Engineer: This site on the regulator of melibiose operon from Photobacterium profundum mixes leucines and aromatic rings with charged and polar side chains. How does a nanobody cover the oily parts while satisfying the polar groups beside them?

The target is: MRIAVKELNDKVGIKNVDHSANNIMSEVLLYISRNFRSNIKTRDIAEHLGLSPNYVTNIFTKNLGITIRQYILNLRVSYAKTLLIDTSLNITEIIYLSGFFSKNSFYLDFNHIAGCSPKDYSKSGFVVKLY

The starting nanobody is: DVQLQASGGGSVQAGGSLRLSCVASQNIDDFDVIGWYRQVPGSQRERVALIVLGRTRIAGSVEGRFTISRDNAKNSIYLQMNNLKPEDSAVYYCRAFNPQAYWGQGTQVTVSS

A model of the two together, with the target as the first chain:
């Protein structure tokens, strides 16, 4: 029984994985950070990690207090903020790289999460060392 | 964890050339944006040259003098700097995004008149 489980984990590429809740949560966040541009679902994350979707949802909500969907939106807007400040990319490139499918959804979600337009953020986000 | 290691800085006379290198711990194609920034003491870091989804972007102040390139087999990007001017003196940094931002250590370029 234990040998068969080890062979299965080796076959699917799961080896020496720490199954603690902290390690699982770290792997969930890593998967999201690498795939947030795609329309990923809880099922996709669970399938990747060999876990049930319900377990992934529960551990995620318990640890972060928000849904996976809301976390992904926050990550997309956070990356857009970084690109607006740190690159000379045009808005169309930033929308694409941030994983938004349309300008309309980008401006709506950006304004909702950031509290201002991308244009205003770009102006007010000019890096000034305050310390 | 991504590591970026920059090298190739040094001192050179105006009109000279230098080639900076940045070696990444993973494939260059894994980054949305990778490239070079520079900072003069007391100033903000400025963009010098970027590779964005395989296409190059060069700052106007160095266009025609600097060229960015990559070698995916060596996980490396390069900045060829020709016809250097004293105003090009700065600490040069490589940086990458996906979506986390990574900085390389700086390499000093000093151009004497």
């Amino acid at each position: 029984m234990r040998i068969a489980v080890k062979e299965l984990n080796d076959k699917v590429g799961i080896k020496n994985v720490d199954h603690s809740a902290n390690n699982i949560m770290s792997e969930v966040l890593l998967y999201i950070s690498r795939n947030f541009r795609s329309n990923i679902k809880t099922r996709d994350i669970a399938e990747h990690l060999g876990l049930s979707p319900n377990y992934v949802t529960n551990i995620f909500t318990k640890n972060l207090g928000i849904t996976i969907r809301q976390y992904i939106l926050n990550l997309r807007v956070s990356y857009a903020k970084t690109l607006l400040i740190d690159t000379s990319l045009n808005i169309t490139e930033i929308i694409y790289l941030s994983g938004f499918f349309s300008k309309n959804s980008f401006y709506l979600d950006f304004n909702h999460i950031a509290g201002c337009s991308p244009k205003d953020y770009s102006k007010s986000g000019f890096v000034v060392k305050l310390y | 964890d991504v590591q970026l290691q920059a090298s190739g800085g040094g001192s050179v006379q105006a009109g000279g050339s230098l080639r900076l290198s940045c070696v990444a711990s993973q494939n260059i194609d894994d980054f949305d944006v990778i490239g070079w920034y520079r900072q003069v003491p007391g100033s903000q870091r400025e963009r010098v040259a970027l590779i964005v989804l395989g296409r190059t972007r060069i700052a106007g102040s160095v266009e025609g003098r600097f060229t960015i390139s990559r070698d995916n087999a060596k996980n490396s990007i390069y900045l060829q700097m020709n016809n250097l001017k004293p105003e090009d003196s700065a600490v040069y940094y490589c940086r990458a995004f996906n979506p986390q931002a990574y900085w390389g250590q700086g390499t000093q370029v000093t151009v004497s008149s």

Analyst: Every structure and outcome here is computed, not measured. Numbering is sequential along each chain, not by an antibody scheme. At the start, binder D32, R57 and R95 form salt bridges with target R37, E93 and D86, respectively. Binder L53 rests against target Y96 and L97, while binder F97 and P99 both meet target Y79.

Engineer: What happens with R95L and P99E in CDR3?

Analyst: The mutant comes out behind the start in the prediction. R95 pairs with target D86, and P99 lies against target F36 and Y79. Removing that positive charge or putting an acid beside those rings could each hurt, but the new pose is too uncertain to tell.

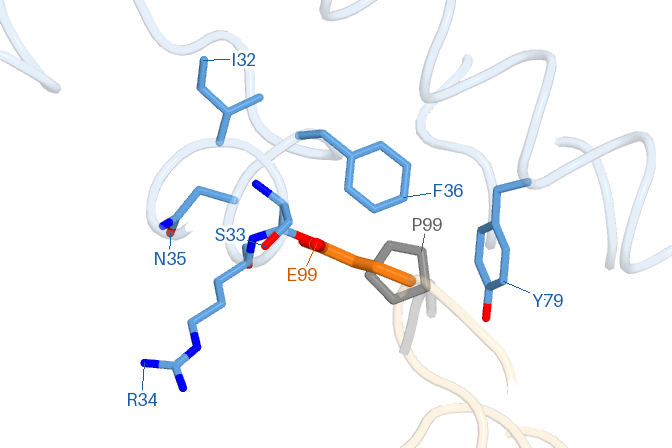
P99E laid onto the earlier pose near target F36 and Y79, with the old side chain gray, the new one orange and target residues blue. Dashes in these pictures mark polar contacts in a single prediction; a bond that most other predictions lack is treated as absent in the text.

Engineer: And V52A in CDR2 with F97L in CDR3?

Analyst: They are predicted to strengthen binding greatly, and both carry forward in the best design so far. A52 keeps valine's contact with target L89. Binder L97 holds only T82, where phenylalanine also reaches target Y79, D86 and T87. Elsewhere, binder V33 and L50 now meet target T87, and L53 gains target E93. Smaller side chains may let their neighbours settle closer, though neither swap can take the credit alone.

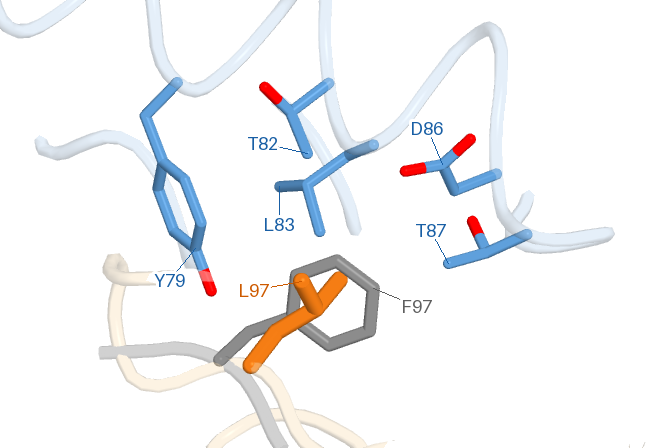
F97L beside target Y79, T82, D86 and T87.

Engineer: What about L53Y in CDR2?

Analyst: It is predicted to destabilize the complex relative to the best design so far. Tyrosine keeps leucine's contacts with target Y96 and L97 but loses E93. A flat ring perhaps fits here less well than a branched chain.

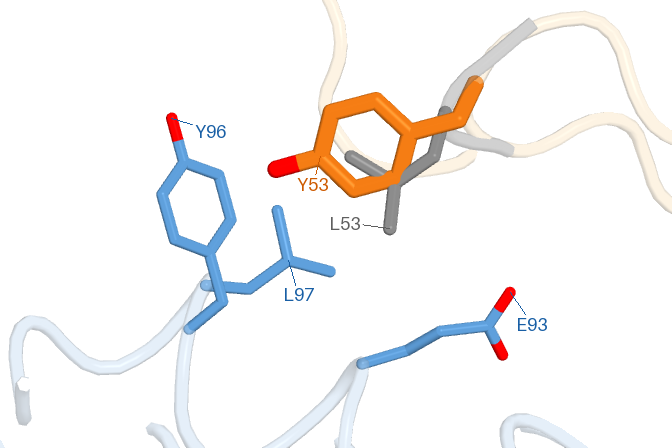
L53Y beside target E93, Y96 and L97.

Engineer: And an acid there, L53E?

Analyst: That falls far behind in the prediction. Glutamate loses target E93 and Y96 and only grazes target L97. A carboxylate is costly to bury against oily groups, and E93 may repel it.

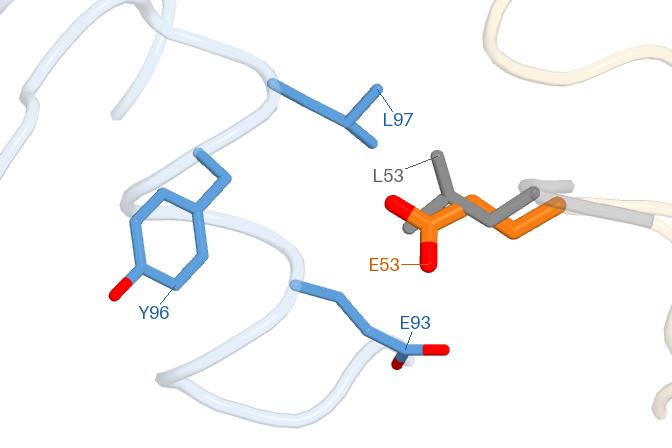
L53E with target E93, Y96 and L97.

Engineer: How does D32L in CDR1 fare with Q100M in CDR3?

Analyst: The pair is predicted to weaken binding sharply, and the mutant cannot be placed reliably. Leucine can reproduce neither D32's salt bridge to target R37 nor its hydrogen bond to target Y79. Since binder Q100 has no stable contact to lose, D32L is the likelier cause.

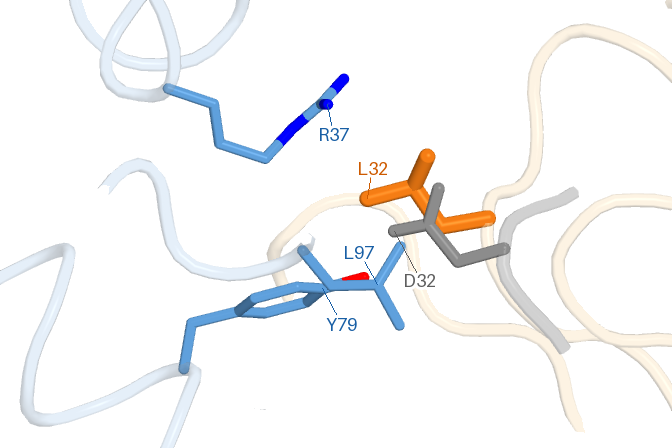
D32L near target R37, Y79 and L97.

Engineer: What does L97Y do in the binder's CDR3?

Analyst: It comes out about level in the prediction, so leucine stays. Tyrosine reaches beyond target T82 to Y79, D86 and T87, and hydrogen-bonds to D86. However, the pose shifts, and binder R95 and P99 lose their packing against target D86 and R37, respectively. The gains and losses may cancel.

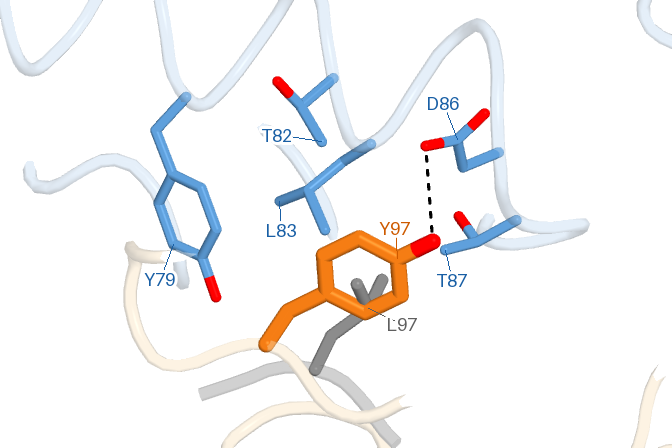
Binder L97Y among target Y79, T82, D86 and T87.

Engineer: Suppose L53F in CDR2 comes with N98R in CDR3?

Analyst: Together they are predicted to destabilize the complex severely. L53 fits against target E93, Y96 and L97, while N98 just brushes target R37 and Y79. The ring may fit poorly, or the arginine may repel R37, but there is no dependable pose to settle it.

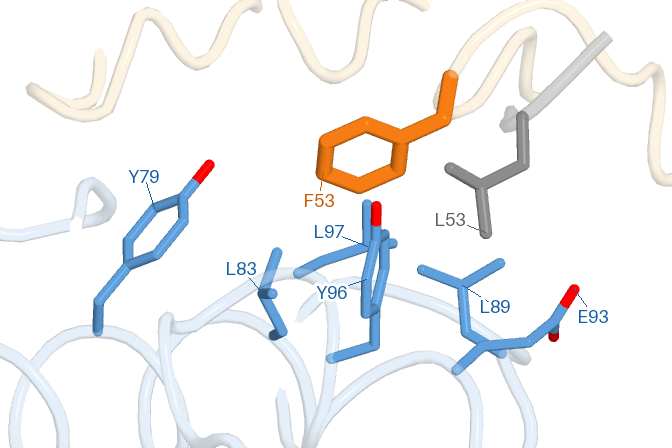
L53F near target L89, E93, Y96 and L97.

Engineer: What about A101S in CDR3?

Analyst: This mutant comes out ahead in the prediction and becomes the best design so far. Neither alanine nor serine touches the target consistently, so the contacts don't explain the gain.

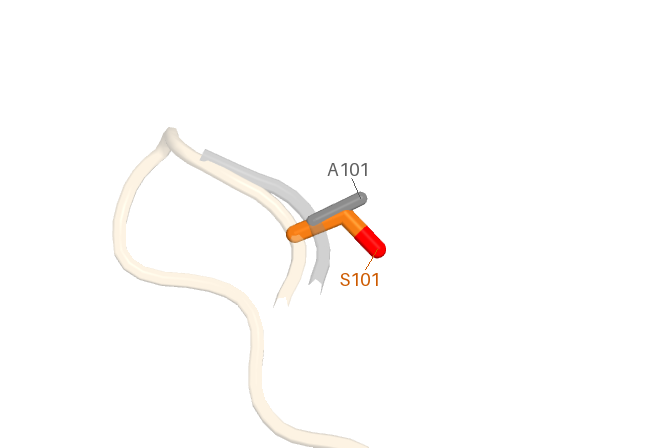
A101S, with no target residue close enough to draw.

Engineer: And L53F paired with L97F on the binder?

Analyst: Binding is predicted to weaken greatly, and the pose moves. F53 keeps target L97 but trades E93 and Y96 for L83 and L89, while F97 adds target Y79 to T82. Framework R47 gains a salt bridge to target D86, yet binder D32 loses target L97 and V33 loses target T87. The rings seem to displace the existing fit, though their separate effects are unknown.

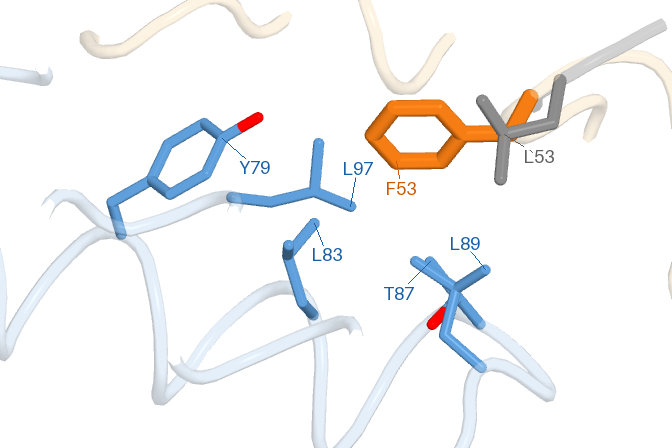
L53F near target L83, L89 and L97, with the old binder laid onto the new pose.

Engineer: How about L53N and R57H, both in CDR2?

Analyst: The prediction puts them behind the best design so far. Asparagine gives up leucine's packing and only skims target E93. Histidine keeps arginine's contact with target L89 but loses the salt bridge to E93, as expected of a shorter, mostly neutral side chain. Either loss could matter.

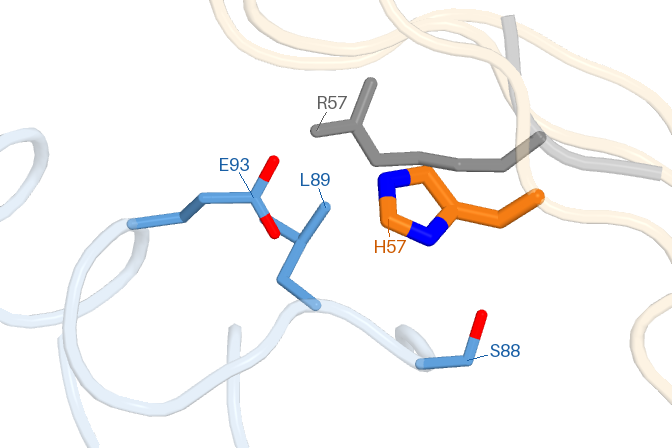
R57H beside target S88, L89 and E93.

Engineer: What does D32Q do in CDR1?

Analyst: It is predicted to weaken binding by a wide margin. Glutamine still lies against target Y79 and L97, and hydrogen-bonds to R37 and Y79, but the salt bridge is gone. Binder P99 also loses target R37, while binder L97 gains Y79. This single swap suggests that hydrogen bonds cannot replace the negative charge here.

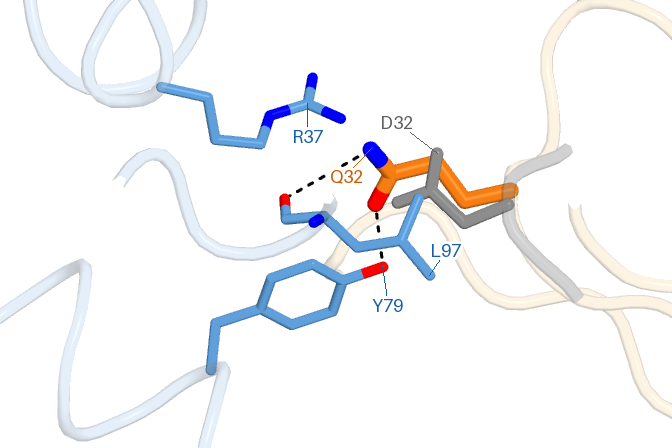
D32Q with target R37, Y79 and L97.

Engineer: And D32S together with R95K in CDR3?

Analyst: That mutant lands far behind in the prediction, with no trustworthy pose. Serine lacks the charge that pairs with target R37. Lysine stays positive but may not match arginine's geometry at target D86, so both swaps could contribute.

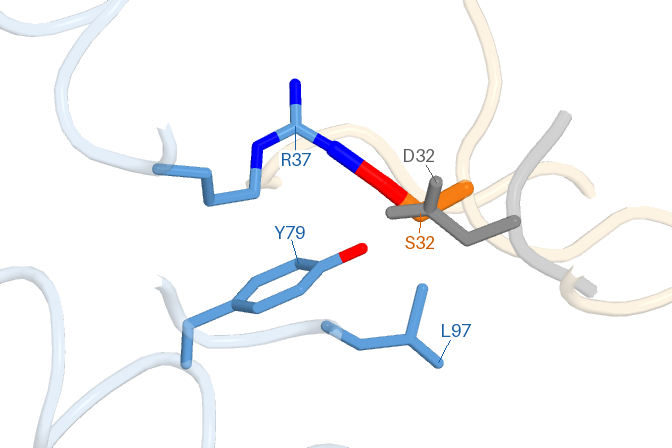
D32S near target R37, Y79 and L97.

Engineer: What happens with P99G and Q100G in CDR3?

Analyst: They are predicted to stabilize the complex, and both join the best design so far. Proline's packing against target F36, R37 and Y79 gives way to a backbone hydrogen bond from G99 to Y79. G100 grazes Y79, where glutamine has no lasting contact. Binder N98 gains a backbone hydrogen bond to target R37, and binder L97 reaches Y79. Together, the glycines may let the loop bend so that its backbone faces these polar groups.

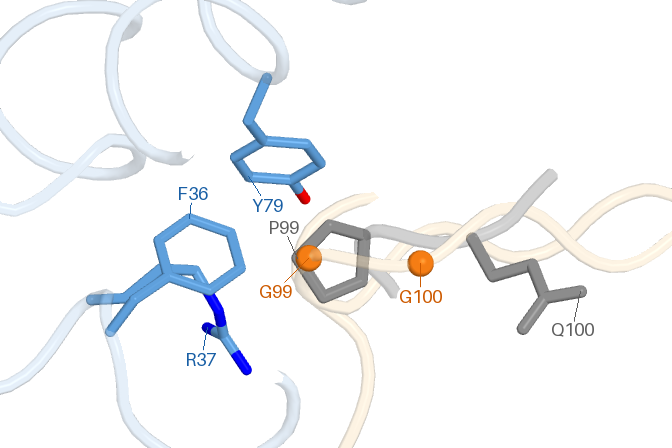
P99G and Q100G beside target F36, R37 and Y79.

Engineer: How does the binder fare with D32V and L97W?

Analyst: It comes out far behind in the prediction, in a different pose. Valine loses aspartate's salt bridge and hydrogen bond, and only brushes target Y79 and L83. Tryptophan keeps target Y79 and T82 and adds L83. The lost charge fits the other results at position 32, but the bulky ring may contribute too.

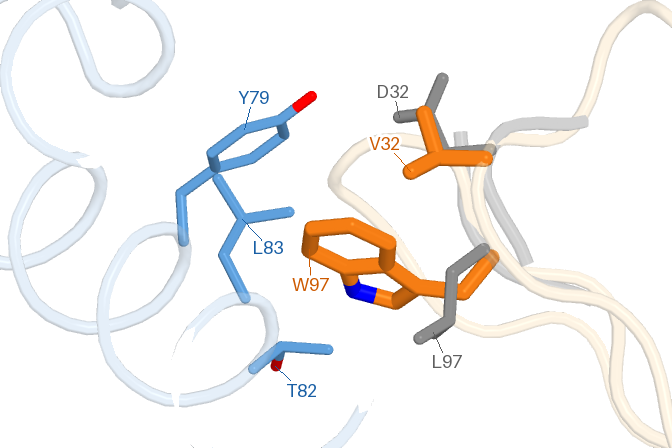
L97W and D32V near target Y79, T82 and L83, with the old binder laid onto the new pose.

Engineer: What about G99A and G100E in CDR3?

Analyst: These swaps are predicted to weaken binding. A99 touches target F36 but loses the backbone hydrogen bond to Y79, and E100 finds no steady partner. Binder N98's backbone bond to target R37 also disappears, which supports the idea that this loop benefits from glycine's freedom.

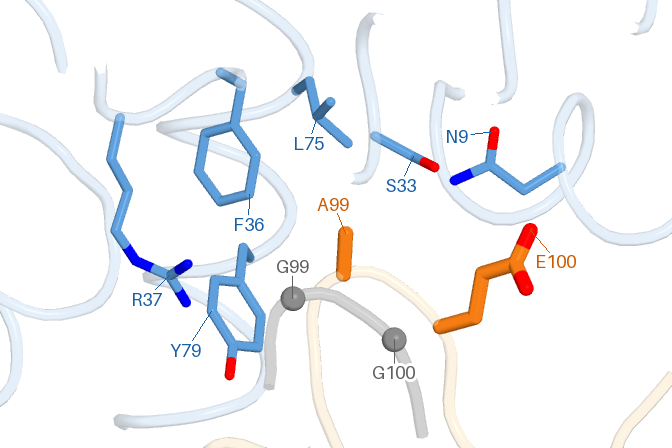
G99A and G100E near target F36, R37 and Y79.

Engineer: And A52Y in CDR2 with G99Y in CDR3?

Analyst: They are predicted to destabilize the complex greatly. Where alanine only grazes target L89, Y52 presses against L89 and E93 and hydrogen-bonds to E93. Y99 trades the backbone bond to target Y79 for contacts with L8, K11, F36 and L75. The pose shifts, and binder N98's backbone bond moves from target R37 to Y79. The added bulk plausibly disrupts more than the new contacts repay.

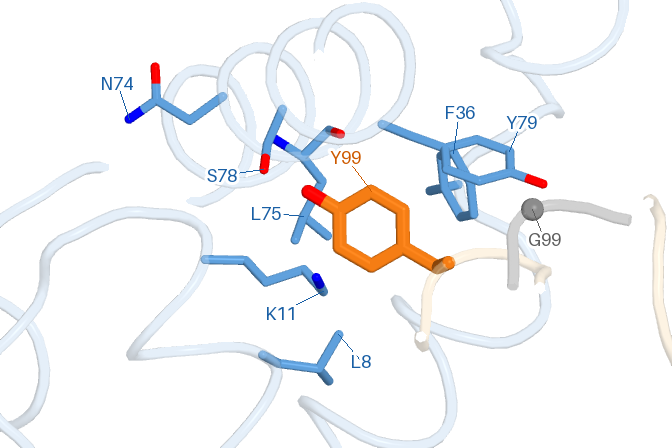
G99Y among target L8, K11, F36, L75 and Y79.

Engineer: Which design is best overall?

Analyst: The one carrying V52A, F97L, P99G, Q100G and A101S. It comes out far ahead of the start in the prediction, with a confidently modelled interface.

Its sequence is: DVQLQASGGGSVQAGGSLRLSCVASQNIDDFDVIGWYRQVPGSQRERVALIALGRTRIAGSVEGRFTISRDNAKNSIYLQMNNLKPEDSAVYYCRALNGGSYWGQGTQVTVSS

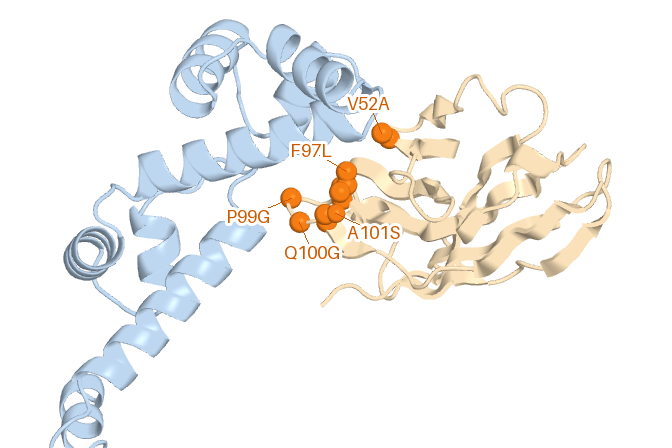
The final complex, with the target pale blue, the binder pale orange and side chains that differ from the start as orange spheres.

Engineer: So what does this target want from a binder?

Analyst: The predictions favor matched charges around compact hydrophobic side chains. Aspartate at binder position 32, facing target R37 and Y79, has the clearest support among the charges. Arginines at 57 and 95 pair with target E93 and D86, though neither is swapped alone. In the final model, binder R55 also pairs with E93, binder V33, R47 and L50 cover target T87, and framework Y37 hydrogen-bonds to the backbone of D86.

At binder position 53, they favor leucine against target E93, Y96 and L97, over either tyrosine or an acid. Alanine 52 and leucine 97 are favored as a pair, although tyrosine is tolerated at 97. Glycines at 99 and 100 accompany backbone hydrogen bonds to target R37 and Y79, and serine is preferred at 101 for no visible reason. The predictions argue against neutralizing D32, replacing L53 or adding large rings in pairs, since extra contacts can cost the fit of the rest of the interface.